Student: What surface does this nanobody cover on its target, a winged helix DNA-binding protein from Nevskiaceae?

The target sequence is: MSPGHDKPAKRARSTVAPTGGALPAPISEAAKEFLDLFYPVHYKIGIGIEDALRGGRLSRHQVAILWLIRSAGEGGRTIPRKEIERSITRWFELRNSAISKTLRGMAREPLSLLEIREHPLSGREREVILTAKGAREIERMVDEGRRFIQTMVNHLSGTEATDGVHFLTRVSSVIDVVQPATKVSAGPPRRKAAKPR

The starting nanobody is: QVQLQESGGGLVQAGGSLRLSCAASGSVISEYNFGWYRQAPGKEREQVAGILSNGATVYADSVKGRFTISRDNDTVYLQMNSLKPEDTAVYYCAAKFYFIGFPGIPLEYWGQGTQVTVSS

Predicted starting complex, target first:
């Protein structure tokens, strides 16, 4: 069975099982294939979406602040400055001084995407309010992000797209059940958490 | 800014039904994923059901076929049928929003919880 005796076409020796049948790999081998494919795909998609959202005009942090105001702000327009500091420092580990500088840059020309105002009821807490230009920039961000994903999906068959959504949905549910040790800050509010009065 | 309020808990006999509601407020709440979670005394909190912003649903094996999560605009429901004493817990509604292209820590909001007690 030496290698030199089975070289009629340099096809694998008989010790190489024909893998031409599209048989599923064993579960342990499927996990390896998922890791090998998922990481680079997920990374490239993430970069592509972030680039689309930034549009060659905005920094990563400016985009995140706009998303936060839209997603969690009152009317999608107004949010307490403390909430921006709280969320952004969790995501980017930025200091509050850097967040303040970013907000001022967004408020000044040429960007003029937001305004910073005193809190109307107490005067203690500043609010961050989107301008009309800021609201339009968010609309552009959403459209470009959607277009990037749609461009990729257009290269898939309908069945491939449906199977992909199903797969991601299933993985999302499994992750939540596994309860990884790296799960962060998820939890109900404390029963005894006092609302400030 | 996002606020969640559960209702519909209470005392019910085994085999009975309850419907939990989670009223949600927020400007883009339709883009949030929702989940019902429960925590029994001395146990870890567990996800019972989830509904993604695209309408897809997921269930824990322990409640499949008995519980149904659904959503109508700003309200998320959990229909609980064929209740068992082991379903006794505080049930929490949670809303999560994942920012595309950013760190994997979502915005996350929780209701205060509603007690469900199933007697034999």
């Amino acid at each position: 069975m030496s290698p030199g005796h089975d070289k009629p076409a340099k096809r694998a020796r008989s010790t190489v099982a024909p893998t031409g049948g599209a048989l599923p790999a064993p579960i342990s081998e499927a996990a390896k294939e998922f890791l090998d494919l998922f990481y680079p795909v997920h990374y490239k998609i993430g970069i592509g979406i972030e680039d689309a959202l930034r549009g060659g005009r905005l920094s990563r942090h400016q985009v995140a602040i706009l998303w936060l105001i839209r997603s969690a702000g009152e009317g999608g327009r107004t949010i307490p400055r403390k909430e921006i500091e709280r969320s952004i420092t969790r995501w980017f580990e930025l200091r509050n001084s850097a967040i303040s500088k970013t907000l001022r840059g967004m408020a000044r020309e040429p960007l003029s995407l937001l305004e910073i105002r005193e809190h109307p009821l107490s005067g203690r807490e500043r609010e961050v309010i989107l301008t009309a230009k800021g609201a339009r920039e968010i609309e552009r961000m959403v459209d470009e992000g959607r277009r990037f994903i749609q461009t990729m999906v257009n290269h898939l068959s309908g069945t491939e797209a449906t199977d992909g959504v199903h797969f991601l949905t299933r993985v999302s549910s499994v992750i939540d059940v596994v309860q990884p040790a790296t799960k962060v800050s998820a939890g109900p509010p404390r029963r005894k958490a006092a609302k400030p009065r | 800014q996002v606020q969640l309020q559960e209702s519909g808990g209470g005392l019910v006999q085994a085999g009975g039904s309850l419907r939990l509601s989670c009223a949600a407020s927020g400007s883009v709440i339709s883009e949030y994923n929702f989940g019902w979670y429960r925590q029994a005394p001395g146990k870890e909190r567990e996800q019972v059901a989830g509904i993604l912003s695209n309408g897809a649903t997921v269930y824990a094996d322990s409640v499949k076929g008995r519980f149904t999560i659904s959503r109508d605009n700003d309200t998320v429901y959990l229909q609980m049928n064929s209740l068992k004493p082991e379903d006794t817990a505080v049930y929490y509604c949670a809303a999560k929003f994942y920012f595309i292209g950013f760190p994997g820590i979502p915005l996350e909001y929780w209701g205060q919880g509603t007690q469900v007690t199933v007697s034999s």

Tutor: A mostly helical one. The binder's CDR3 lies on a hydrophobic patch that includes target V63, A64, W67, L68, W91 and F92. CDR1 meets target R70, S71 and the loop after them, while CDR2 reaches target T169 and S173. Numbering runs sequentially along each chain, with no antibody scheme. All structures and effects here come from a prediction model, and real binding may differ.

Student: Call the best design so far the parent. Is the L107V variant, in CDR3, predicted to retain less affinity than the parent?

Tutor: No, about the same. Binder L107 packs against target L68 and W91, and the shorter valine keeps only W91. Binder F99 also loses target L68, while binder Y109 picks up target E83. A smaller hydrophobic side chain seems tolerable, but the parent stays.

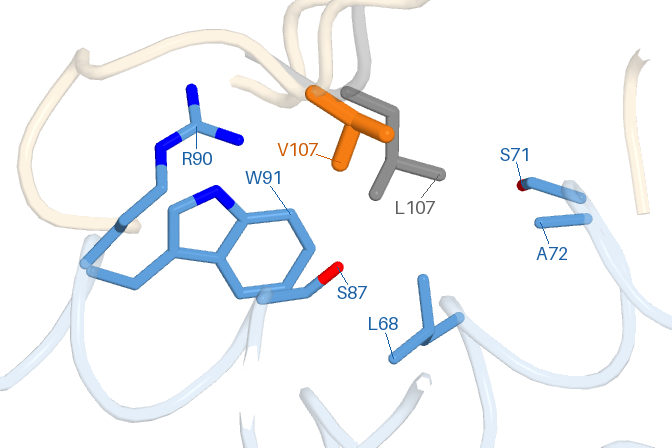
L107V near target L68, S71 and W91, with the old side chain gray, the new one orange and target residues blue. Dashes in these pictures mark polar contacts in a single prediction; only those that persist from model to model count as bonds in the text.

Student: Does Y32G, in CDR1, make this a better binder in the model?

Tutor: No, a worse one. Binder Y32 hydrogen bonds to the backbone of target S71, and glycine makes no lasting contact. Binder S27, L52 and W110 also lose contacts, with target G76, T169 and G187 respectively. The tyrosine probably helps seat the whole binder, and it is kept.

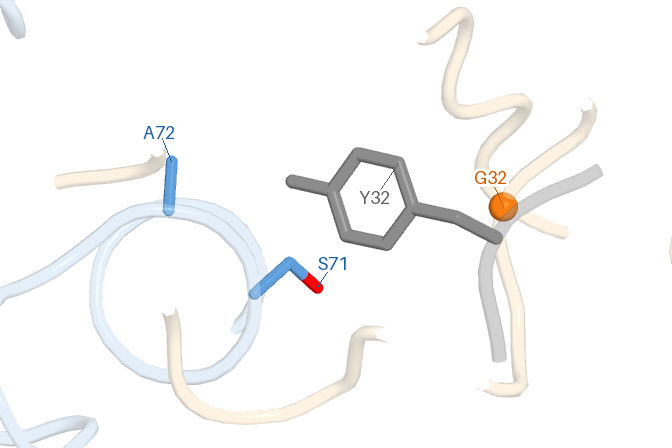
Y32G beside target S71 and A72.

Student: Is predicted binding preserved with S27Q in CDR1 and F99L in CDR3 together?

Tutor: Yes, essentially preserved. Binder S27 hydrogen bonds to the backbone of target R70 and G76, whereas glutamine only rests against G75 and G76. Binder F99 touches target W67, L68, S71 and W91, and leucine keeps just the tryptophans. Those may be the contacts that matter, though the mutations cannot be judged separately. Neither is adopted here.

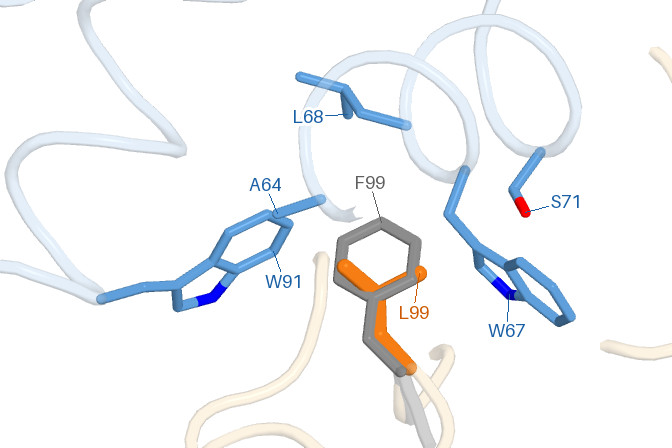
F99L among target W67, L68, S71 and W91.

Student: Is the I100P variant predicted to be better, worse or the same as the parent?

Tutor: Better. In CDR3, binder I100 leans on target I49, while proline lies against target W67 instead. Binder Y32 gains packing with target S71, although binder I105 loses its packing with target W91. Proline rings sit well on aromatic faces and restrict the backbone, so this one may hold the loop in a suitable shape. I100P joins the parent.

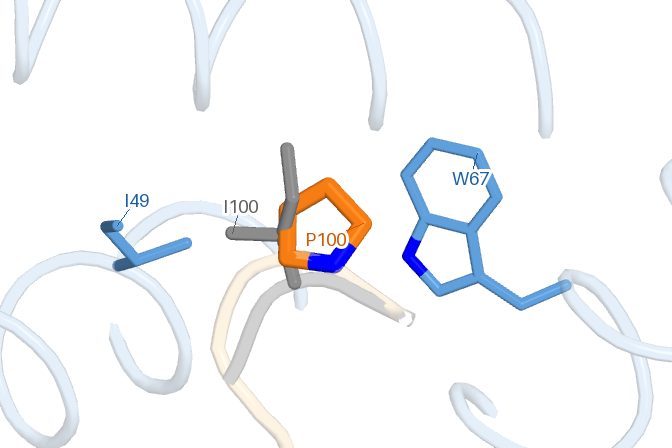
I100P with target I49 and W67.

Student: Consider G101S with F102M, both in CDR3. Does the pair raise, lower or preserve predicted binding?

Tutor: It preserves it. Binder G101 only grazes the target, and serine adds packing against target E50. Binder F102 contacts target E50, R60, V63 and F92, while methionine settles against W91 and F92. A flexible hydrophobic chain can apparently find another fit on this patch, at least alongside serine. The parent is unchanged.

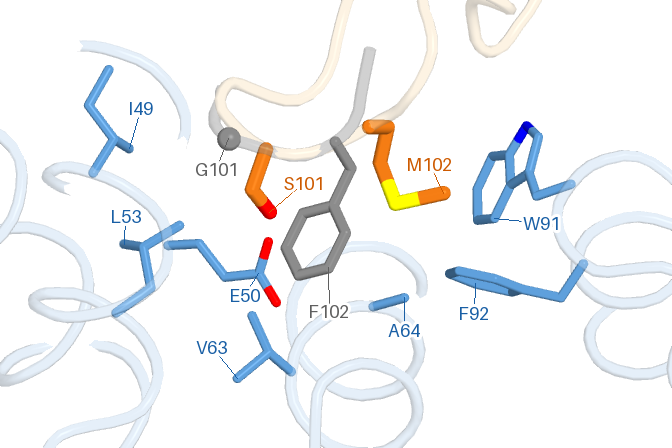
F102M and G101S near target E50, V63, W91 and F92.

Student: Does the P103Q variant, also in CDR3, retain less predicted affinity than the parent?

Tutor: No, it retains about the same. Binder P103 has no persistent contact, whereas glutamine touches target H42 and hydrogen bonds to it. A new hydrogen bond need not bring a net gain, perhaps because both partners give up water and a long side chain gives up freedom. It is not carried forward.

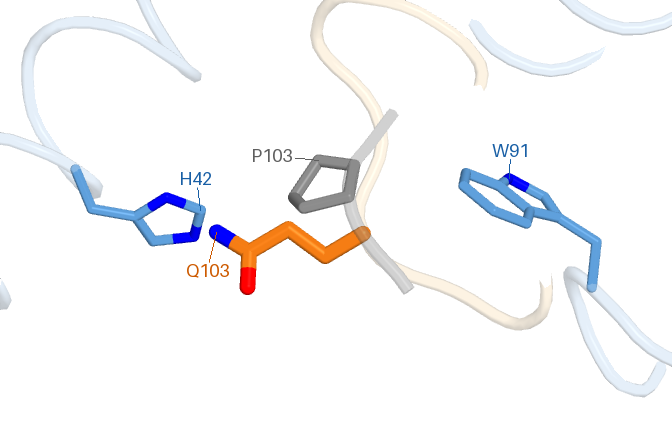
P103Q with target H42 and W91.

Student: Does V28R, in CDR1, make the modelled binder any better?

Tutor: No, it's essentially no different. Binder V28 packs against target R70 and S71, and arginine keeps both contacts while bringing its positive charge close to R70. Binder I105 also regains target W91. Any repulsion seems mild or offset, and valine stays.

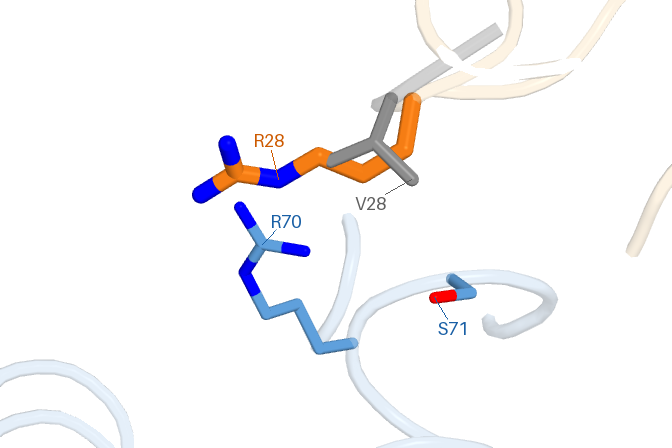
V28R beside target R70 and S71.

Student: Is binding expected to be preserved in the I105T variant?

Tutor: Yes, essentially. In CDR3, binder I105 packs against target R90, and its backbone hydrogen bonds to target W91. Threonine loses the packing but keeps the bond, while binder F102 trades target E50 for A64. The backbone may matter more than the side chain here. The parent keeps isoleucine.

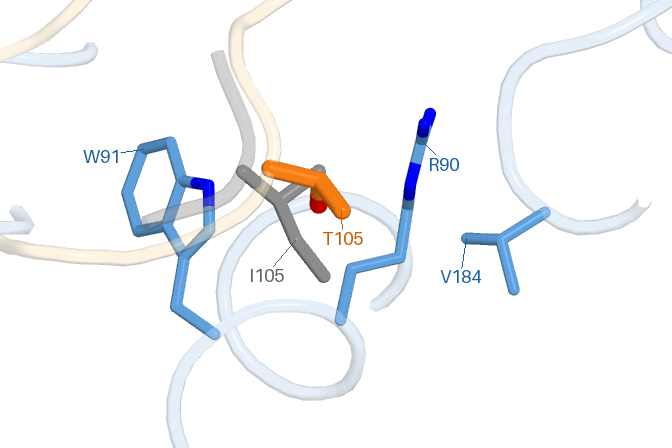
I105T near target R90, W91 and V184.

Student: With L52H in CDR2 and G101L in CDR3, is predicted binding better, worse or the same?

Tutor: About the same. Binder L52 touches target T169 and S172, and histidine keeps only T169. Leucine at 101 reaches target E50, L53 and V63, far more than glycine does, but binder F102 loses E50 and V63. The new side chain seems largely to take over its neighbor's contacts. Neither mutation is kept.

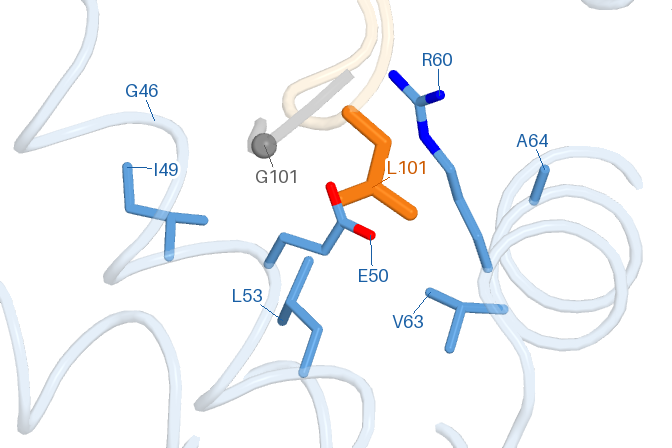
G101L among target I49, E50, L53 and V63.

Student: Consider F99L with P103S. Do they raise, lower or preserve binding in the model?

Tutor: They raise it. Leucine at binder 99 gives up target L68 but holds W67 and W91. Serine at 103 hydrogen bonds to target H42, which proline does not engage. Binder F102 shifts from target E50 to A64, and binder Y32 loses its packing with target S71.

Neither mutation can take the credit alone: F99L gives no gain alongside S27Q, nor does the H42 bond when glutamine makes it. The smaller leucine and short polar serine may suit the loop together. Both enter the parent.

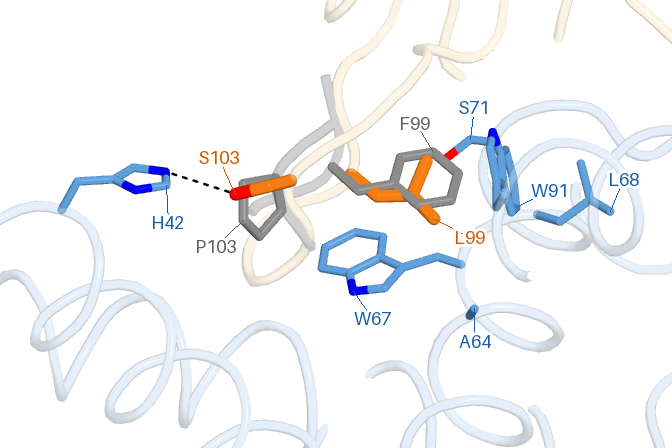
F99L and P103S with target H42, W67, L68 and W91.

Student: Is the L52D variant expected to retain less affinity than the parent?

Tutor: Yes, far less. In this parent, binder L52 only brushes target T169 and S172, yet with aspartate the model finds no reliable placement for the binder. So little contact does not explain so large a drop. Since histidine is tolerated alongside G101L, the trouble may be the negative charge rather than polarity itself. Leucine stays.

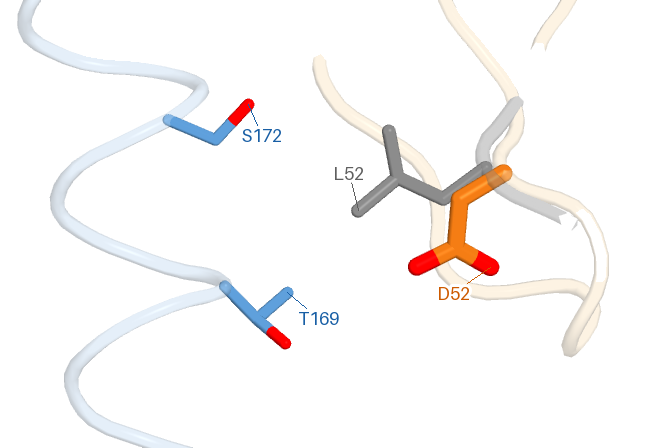
L52D, laid onto the parent's pose, near target T169 and S172.

Student: Does Y109K, in CDR3, make for a better predicted binder?

Tutor: No, a worse one. Binder Y109 makes only glancing contact with target A72 and E83. Lysine could in principle pair with that glutamate, but it forms no stable contact at all. The contacts say little about the loss; perhaps the aromatic ring supports the base of CDR3. Tyrosine is retained.

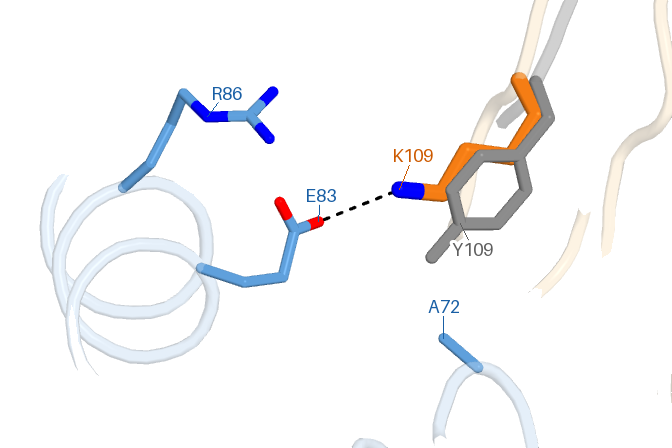
Y109K near target A72, E83 and R86.

Student: Is modelled binding preserved in the V28L variant?

Tutor: No, it's reduced. In this parent, binder V28 rests on target S71, whereas leucine rests on R70 instead. Size alone is an unlikely cause, since the larger arginine is tolerated in an earlier parent. Valine and arginine both touch S71, so that contact may be what counts. Valine remains.

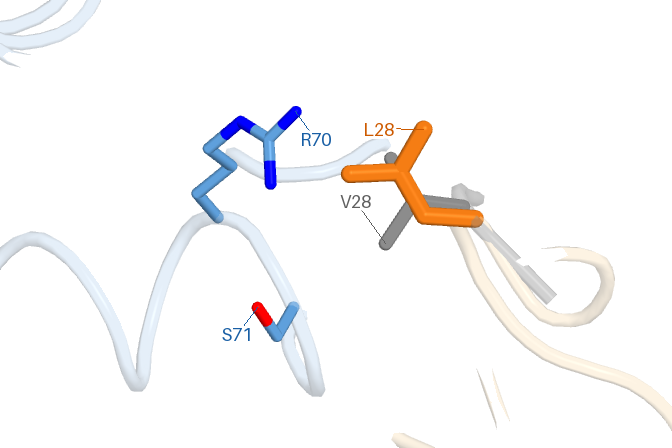
V28L beside target R70 and S71.

Student: And is P106V, in CDR3, predicted to be better, worse or the same as the parent?

Tutor: Better. Binder P106 skims target R90 and W91, and valine skims only W91, so direct contact hardly explains it. Elsewhere, the backbone of binder P100 gains a hydrogen bond to target W67, and binder I105 gains packing against target F92. Removing this proline's constraint probably lets the loop settle more snugly. P106V goes into the parent.

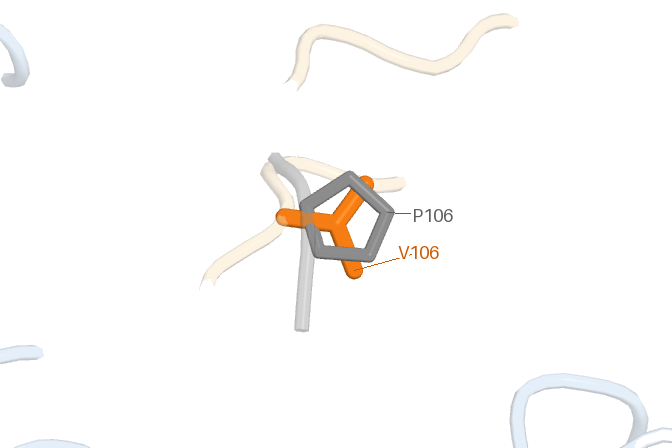
P106V, with no target residue close enough to be drawn.

Student: Consider L99W. Does it raise, lower or preserve predicted binding?

Tutor: It lowers it sharply. Binder L99 packs against target A64, W67 and W91, and tryptophan keeps these and adds L68. But binder P100 loses its backbone hydrogen bond to W67, and binder L107 moves from target L68 to S71. A site that accepts leucine or phenylalanine seems too tight for tryptophan, which may push its neighbors out of place. Leucine is kept.

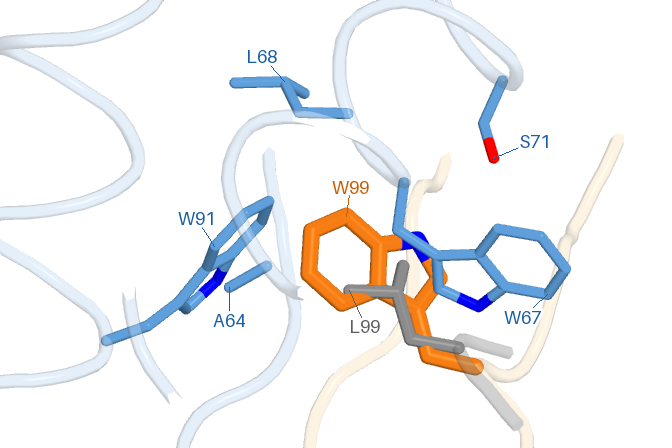
L99W among target A64, W67, L68, S71 and W91.

Student: Which design comes out best overall?

Tutor: The one carrying F99L, I100P, P103S and P106V, all in CDR3. It is predicted to bind far better than the start, and the model is confident about its interface.

Its sequence is: QVQLQESGGGLVQAGGSLRLSCAASGSVISEYNFGWYRQAPGKEREQVAGILSNGATVYADSVKGRFTISRDNDTVYLQMNSLKPEDTAVYYCAAKFYLPGFSGIVLEYWGQGTQVTVSS

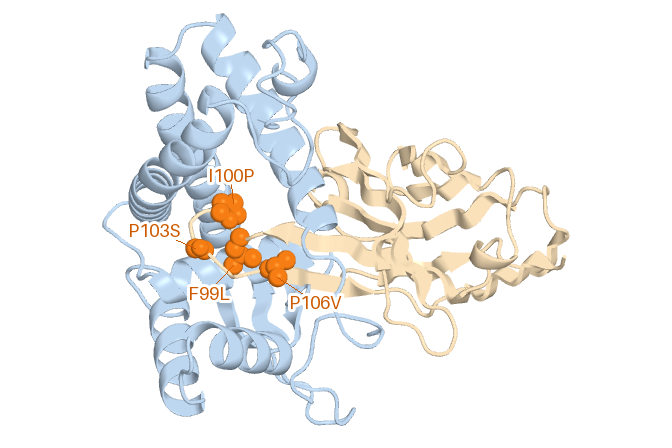
The whole final complex, with the target pale blue, the binder pale orange and side chains that differ from the start as orange spheres.

Student: So what does this target want from a binder?

Tutor: The predictions favor a well-fitted hydrophobic CDR3 over target W67, W91 and F92. That means a moderately sized hydrophobic residue such as leucine at binder 99, proline at 100 against W67, and hydrophobic side chains at 102 and 107. Valine is preferred to proline at 106, and a short polar serine at 103, facing target H42, does well together with L99.

Around that core, they favor keeping binder Y32 bonded to the backbone of target S71, V28 against that same serine, and tyrosine at 109. Binder E31 forms a salt bridge with target R70 in both the starting and final designs, though no variant tests it.

They disfavor tryptophan at binder 99 and aspartate at 52 most strongly, followed by glycine at 32, leucine at 28 and lysine at 109. Extra contacts alone do not ensure better predicted binding here, so judge each mutation also by what happens to its neighbors.